Fitting a nanobody to a bacterial HNH endonuclease

This site on a bacterial HNH endonuclease mixes two kinds of chemistry. Greasy side chains, which favor burial, lie beside glutamates, which are costly to take out of water unless they receive hydrogen bonds in return. A binder has to accommodate both on one small surface.

The target sequence: MTTNYTNTFIAVAPDCPVVVAEAPPVTATPTVAALQFELISEHPYEMTSDEILFAVHAIRNSISEAERAVGWERFFAKDQACLRASPLGKRYGWGTHHDADGRVALHGIGTPEYDRLAYRTDITHKAAMRSSRA

The starting nanobody: QVQLVESGGGLVQAGGSLRLSCAASGFTPSFPFSYWYRQAPGKEREWVAAISGGTGRQEYADSVKGRFTISRDNAKNTVYLQMNSLKPEDTAVYYCYVVSLGAYWGQGTQVTVSA

In silico complex, binder last:
Amino acid sequence: MTTNYTNTFIAVAPDCPVVVAEAPPVTATPTVAALQFELISEHPYEMTSDEILFAVHAIRNSISEAERAVGWERFFAKDQACLRASPLGKRYGWGTHHDADGRVALHGIGTPEYDRLAYRTDITHKAAMRSSRA
Amino acid sequence: QVQLVESGGGLVQAGGSLRLSCAASGFTPSFPFSYWYRQAPGKEREWVAAISGGTGRQEYADSVKGRFTISRDNAKNTVYLQMNSLKPEDTAVYYCYVVSLGAYWGQGTQVTVSA
């Protein structure tokens, strides 16, 4: 299975509680949302959704470099939630732009680039999942 | 294989300063989070500071806020802890902890603050 999108903008959820994007909190034990945020922010348009989700999984489960190919096969042998389910868009105000190669960058509500992407007519538009409706 | 080496510890009088370094060897592609922890004799290891790799956001334990600063040099794969206004209660072994392809701990560097 794959979680990848191409030529797609995933806007924040309709019930996202913020009007300006916020970085997820930095905590002693990093959350999934915080790991996703930092990986994508450090590597804009370098990683696909599948690569981001697997990198977070690998970090949290201490999967070594040598084990990543097998770990990847096992991870995607099961259904995985896509970035529409991430707190980045549900809670923290981050849209994701997936380019023609499926590579992801974050764009925060309250910025001109978010608005430009949200009003493009030449790409697919989706929204992050609502927090009050799973 | 990632290895972390802390340096910069030593003996310092109260009110003094030290700068710790944590250099990563065996290249890794990214450090989403880097941390400093410390452990005094007979106590549990406690969190001191965190820095995010993508945005450089910093967080501190209440006991060190305003006195310690965590920073990162991505070109050198090195995390720093600047410790100012040191107190005897800061005496501990300081450990670098890095989240990357896994969880990695350094071997620690001793900081001793004399009255």

Residues are numbered sequentially along each chain, not by an antibody scheme. All structures and binding changes here are computed rather than measured.

At the start, F33 in the nanobody's first binding loop, CDR1, rests against target V26, P30, A34, L35 and E38. In CDR2, S52, G54 and T55 hydrogen-bond to target E38, which sits on a helix. In CDR3, L101 leans on target R68. Each mutant is built on the running best, initially this design.

The first mutant introduces F33Y, G53Y, R57I and G102R, which together are predicted to impair binding. Binder F33 gains a hydroxyl in mostly nonpolar surroundings, and two glycines at the edge of the contact become bulky. Crowding is plausible, but there is no reliable model of the complex to confirm it. The starting design stays.

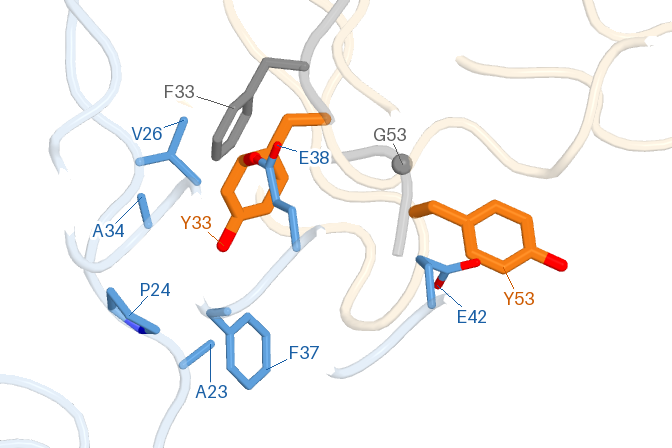
F33Y and G53Y near target V26, A34, E38 and E42, with old side chains in gray, new ones in orange and target residues in blue. Dashes in these pictures mark polar contacts in a single prediction; the text goes by what most predictions agree on, which may be fewer bonds.

With Y35F, G54A and R57Q, predicted binding is far better than that of the running best. Losing the hydroxyl at binder position 35 trades a hydrogen bond to the target's T27 backbone for packing against target P30. In CDR2, A54 reaches target F37 while keeping its backbone bond to E38, and Q57 holds target V26 but gives up A23.

The whole nanobody also shifts. Its G53 backbone now bonds to target E38 and its L101 meets target H43 and M47, although some packing by binder P32, F33 and S52 is lost. The gain may come from this new seating as much as from any one side chain. All three substitutions carry forward.

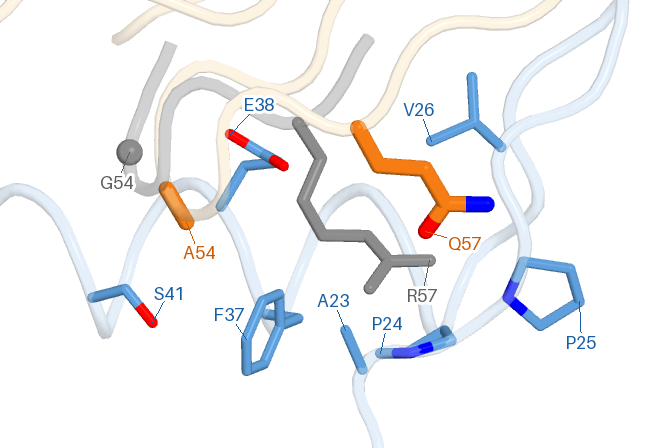
R57Q and G54A beside target A23, V26, F37 and E38.

Given F33I, T55L, V99L and L101G, the binder is expected to hold the target far more loosely. The original residues touched the target's V26 patch, F37, I59 and the H43/M47 pair, respectively. The new arrangement is uncertain, but removing both an aromatic ring and a leucine side chain probably sacrifices buried surface.

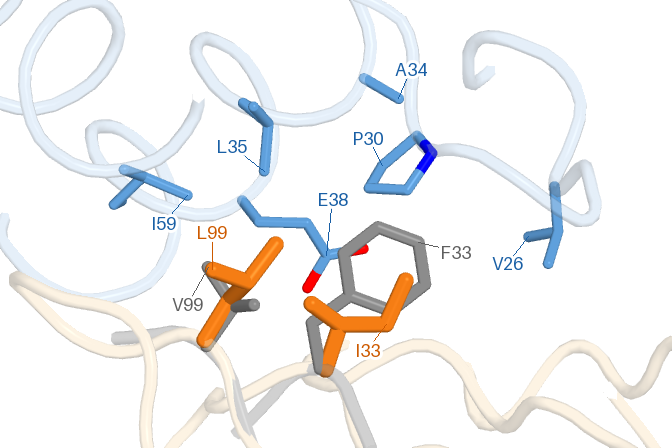
F33I and V99L laid onto the earlier pose, with target V26, P30, E38 and I59.

For the binder carrying S52E, S100K and G102D, modelled association is strongly disfavored relative to the running best. Binder S52 had hydrogen-bonded to target E38, so a glutamate there would put two negative charges together. That is an inference, since no dependable pose emerges and the two new CDR3 charges could also matter.

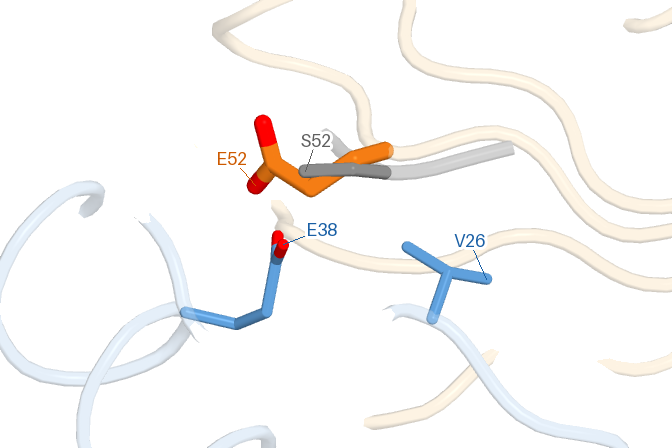
S52E superimposed on the earlier pose, beside target V26 and E38.

Introducing F33W, S100N and L101D sharply impairs predicted binding. The complex cannot be placed with confidence. Tryptophan may be too large for the space binder F33 fills, and aspartate seems a poor replacement for a leucine lying against target H43 and M47.

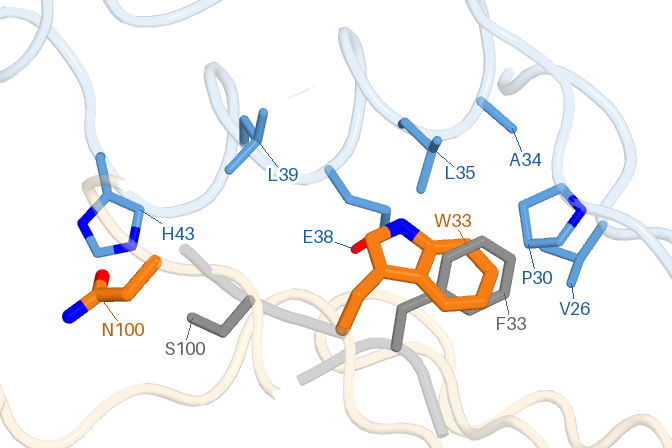
F33W and S100N with target V26, P30, L39 and H43.

Computed binding for S52G, L101E and A103Y is far worse than that of the running best. Glycine removes the hydroxyl that bonded to target E38, while glutamate brings charge to the position that covered target M47. Either could be costly, though the new contacts are unresolved.

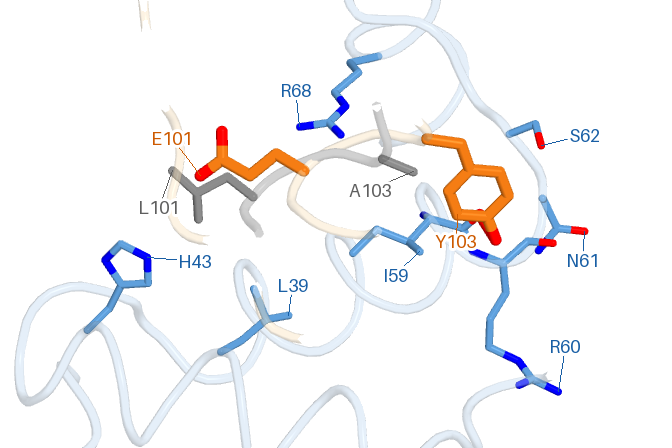
L101E and A103Y near target H43, I59, S62 and R68.

Once S52L, A54S and Q57V are in place, the predicted grip is much looser. All three lie in CDR2, and no trustworthy pose results. Leucine cannot supply serine's hydrogen bond to target E38, and a more polar residue at binder position 54 may suit target F37 less well.

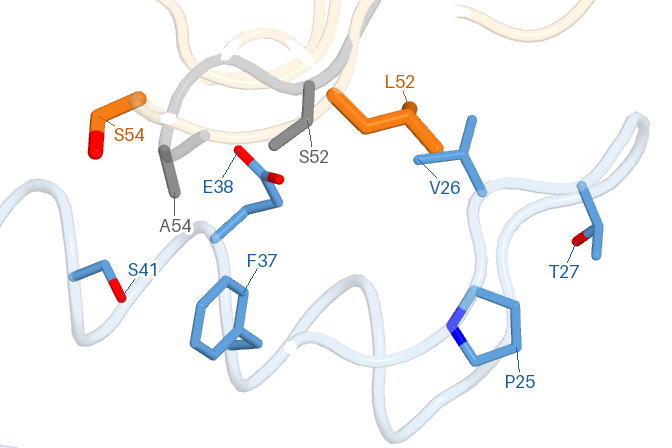
A54S and S52L overlaid on the earlier pose, with target V26, F37 and E38.

With F33M, S52T and G53S, association is predicted to be strongly disfavored. Yet binder M33 touches the whole patch from target V26 to E38, and binder S53 gains a hydrogen bond to target E42. What disappears is the hydrogen bonding from binder positions 52 and 53 to target E38, against which the new threonine merely rests. Covering a carboxylate while removing its partners may cost more than the added contacts repay.

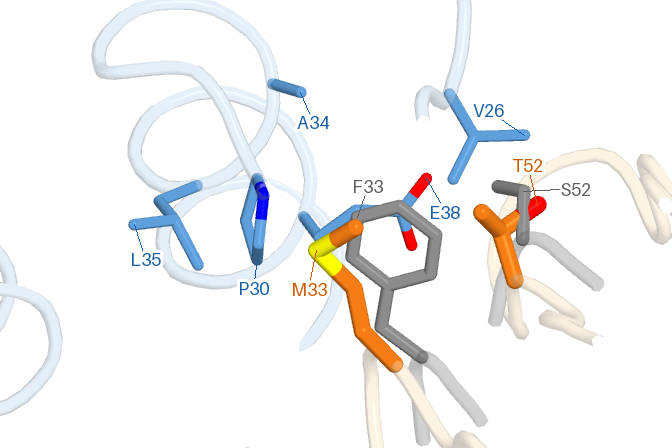
F33M and S52T among target V26, P30, A34, L35 and E38.

Together, F33Y, A54Y, Q57P and E59M greatly impair modelled binding. Three of the replaced residues touched target V26, and the small alanine sat against target F37. Without a settled pose, added bulk and a proline constraining CDR2 are only possible explanations.

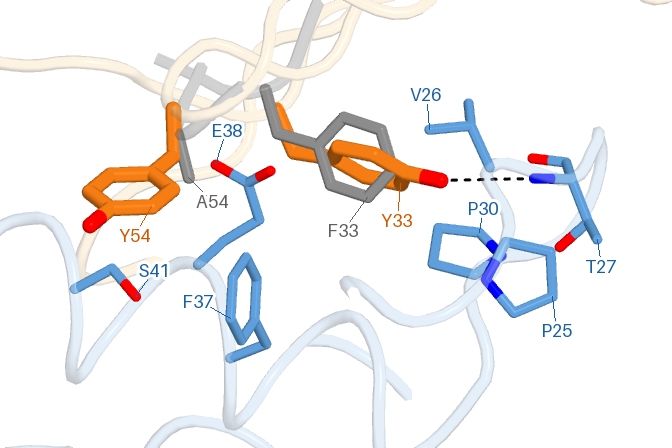
F33Y and A54Y near target V26, P30, F37 and E38.

Predicted binding for P32L, G56S, L101F and A103K is better than that of the running best. Binder P32 only grazed target E42, whereas leucine lies against target E38 and L39. Binder F101 keeps the contacts with target H43, M47 and R68 and adds L39 and A55, suggesting that the ring fills this largely nonpolar area more completely.

Binder K103, where alanine hardly reached the target, lies along target I59 and hydrogen-bonds to its backbone and to S62. Lysine suits that job, with a greasy stem and a polar tip. Binder S56 makes no lasting contact. Elsewhere, binder F33 and F35 pick up target A34 and A28, while binder V99 leaves target I59. No substitution can be credited alone, and all four carry forward.

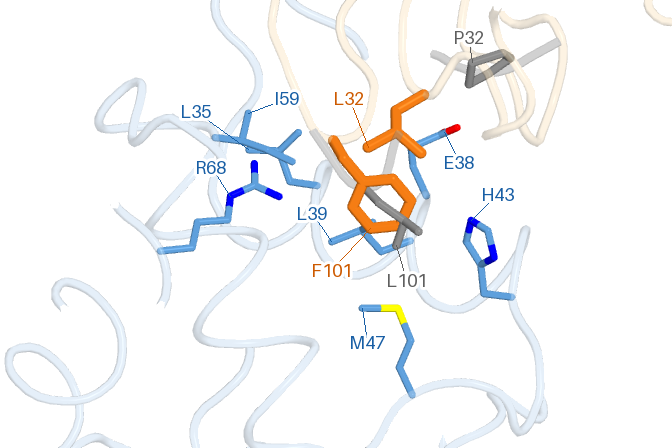
L101F and P32L with target E38, L39, H43, M47 and R68.

After F33Y, A50P and S100T, the binder is expected to bind more loosely. Binder Y33 loses target A34, and binder P50 settles on target V26 as binder Q57 leaves it. The threonine, like the serine before it, only brushes target I59. These modest changes do not clearly explain the decline.

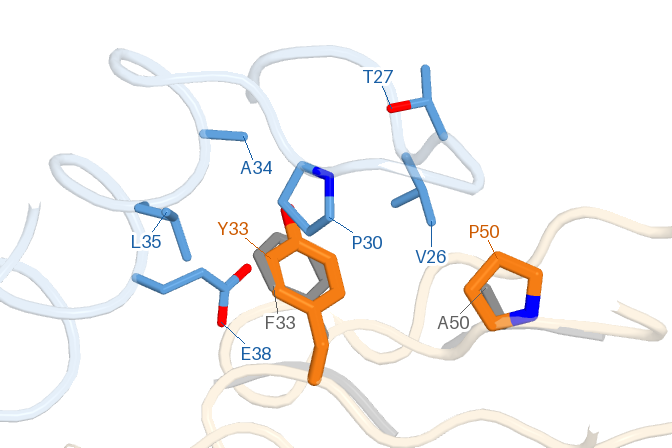
F33Y and A50P beside target V26, P30, A34 and E38.

For the mutant carrying S30N, F33L and F101H, computed association is disfavored. Binder position 30 stays peripheral, but L33 no longer reaches target A34 or L35. Binder H101 gives up all of phenylalanine's packing, along with the backbone bond to target R68. Thinner hydrophobic coverage in both places is a likely cause.

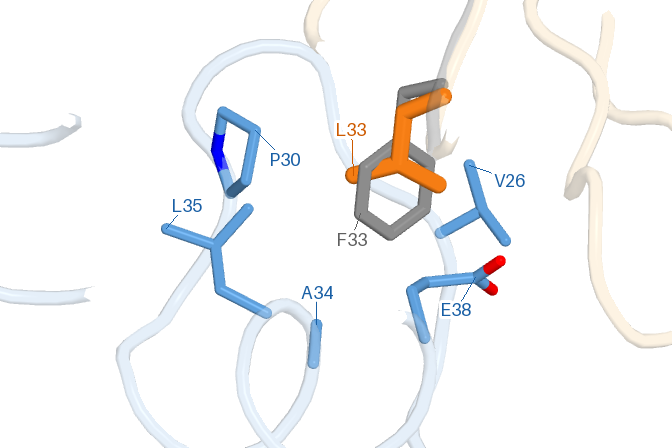
F33L against target V26, P30, A34, L35 and E38.

Introducing S30P, F35Y and Q57E severely impairs predicted binding. The proline meets target H43, and the restored tyrosine regains its bond to the target's T27 backbone but loses target P30. Binder E57 scarcely reaches target V26 and adds negative charge near an acidic site. Both comparisons at binder position 35 thus lean toward phenylalanine, although position 57 changes in both too.

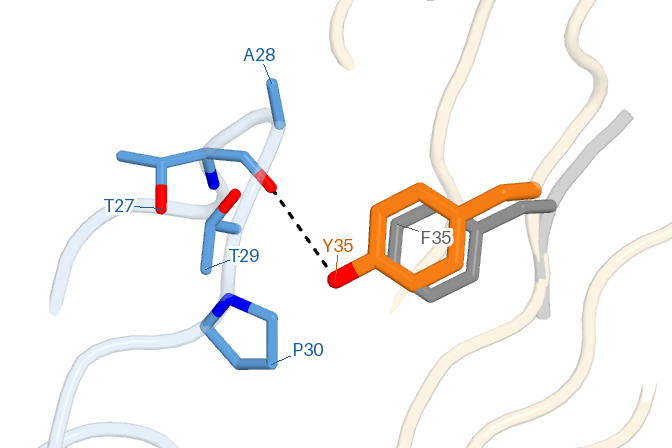
F35Y beside target T27, A28, T29 and P30.

Modelled binding for S30R, L32N and S100K is far worse than that of the running best. Binder R30 forms a salt bridge with target E42, while binder K100 only skims the surface. Meanwhile, binder N32 loses target L39 and binder F101 loses target A55. The new charge pair apparently cannot make up for the lost nonpolar packing.

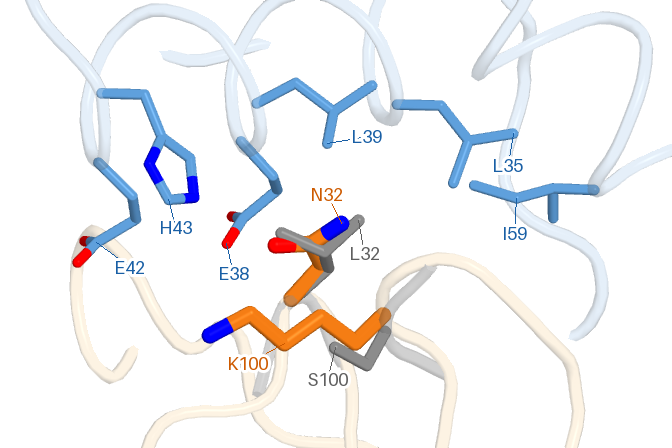
L32N and S100K near target E38, L39, H43 and I59.

With S30P, F33L and F101M, the binder is predicted to hold on more loosely. The proline gains packing against target E42 and H43, but leucine again misses target A34 and L35, and methionine keeps only the backbone bond to target R68. Being hydrophobic seems insufficient at these two positions, where shape probably matters too.

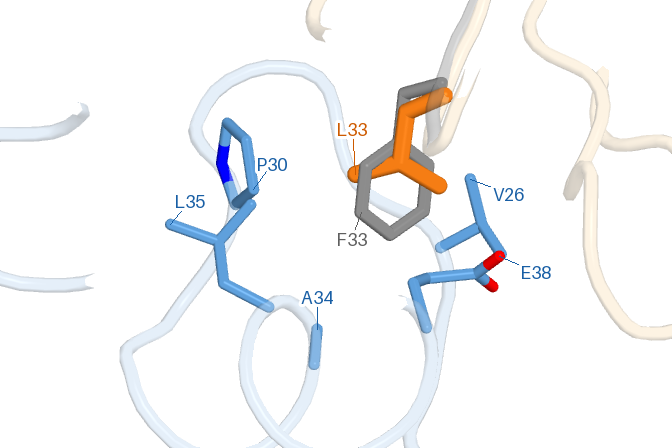
F33L with target V26, P30, A34, L35 and E38 around it.

For L32P, G53Y, S100G and F101G, predicted association is heavily disfavored. No clear pose emerges. The substitutions remove both side chains that covered target L39 and add bulk beside target E38, either of which could unseat the binder.

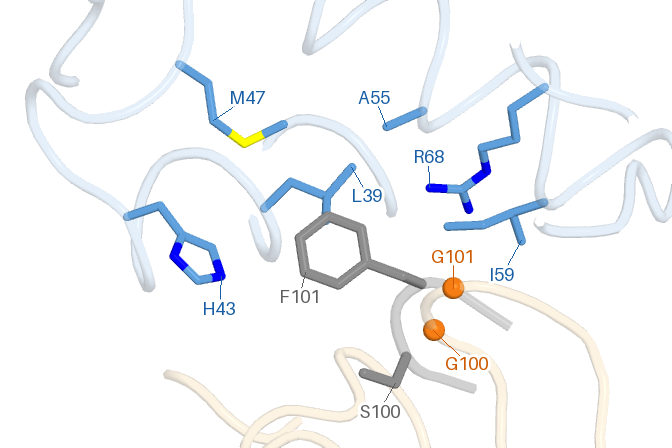
F101G and S100G near target L39, H43, M47, A55 and I59.

When introduced together, L32N, G53P and A54T greatly impair computed binding. Proline lacks the backbone NH that binder G53 presumably offers target E38, and asparagine is a poor match for target L39. These remain chemical inferences, because the mutant's position on the target is uncertain.

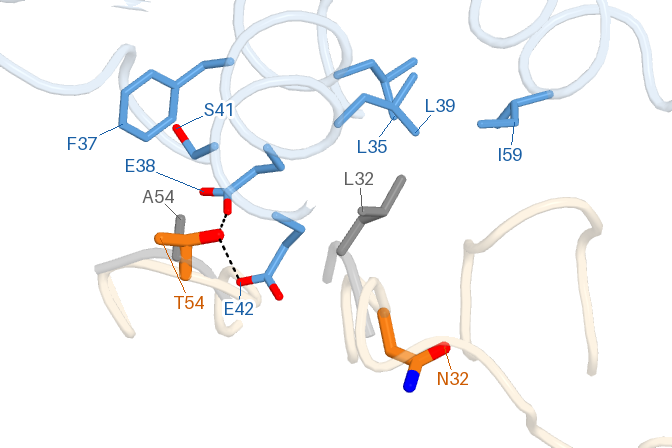
A54T and L32N beside target F37, E38 and L39.

The best design overall is therefore the tenth mutant, which combines Y35F, G54A and R57Q with P32L, G56S, L101F and A103K. Its interface is confidently modelled, and its predicted binding is far better than that of the start.

Its sequence: QVQLVESGGGLVQAGGSLRLSCAASGFTPSFLFSFWYRQAPGKEREWVAAISGATSQQEYADSVKGRFTISRDNAKNTVYLQMNSLKPEDTAVYYCYVVSFGKYWGQGTQVTVSA

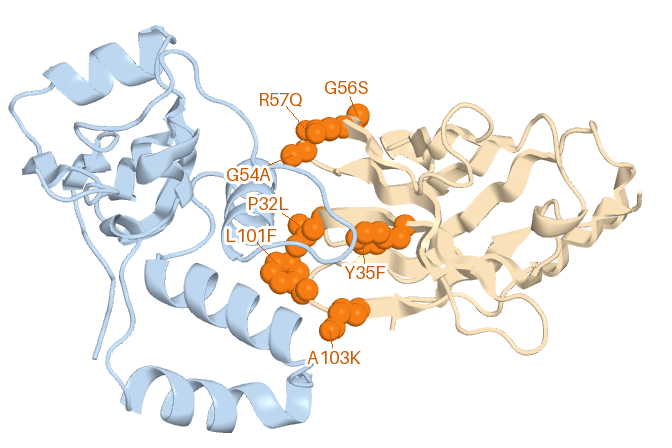
The whole final complex, with the target in pale blue, the binder in pale orange and side chains that differ from the start as orange spheres.

Since every mutant changes several residues, the lessons for single positions are inferences. The predictions favor a binder that supplies target E38 with hydrogen bonds from a compact CDR2, using the S52 hydroxyl and the backbones of G53 and A54, while A54 and T55 cover target F37. Around that polar center they favor well-fitted hydrophobic side chains: binder F33 on the target's V26/P30/A34/L35 patch, binder F35 on target A28 and P30, binder L32 on target L39, and binder F101 among target L39, H43, M47 and A55. At the edge, binder K103 offers both packing and hydrogen bonds around target I59 and S62.

They disfavor mutants that replace the binder's S52, enlarge G53, swap out F33, make position 32 polar, or put a small, polar or charged residue at 101. An extra hydrogen bond or salt bridge to target E42 is not predicted to rescue a design that gives up those central contacts.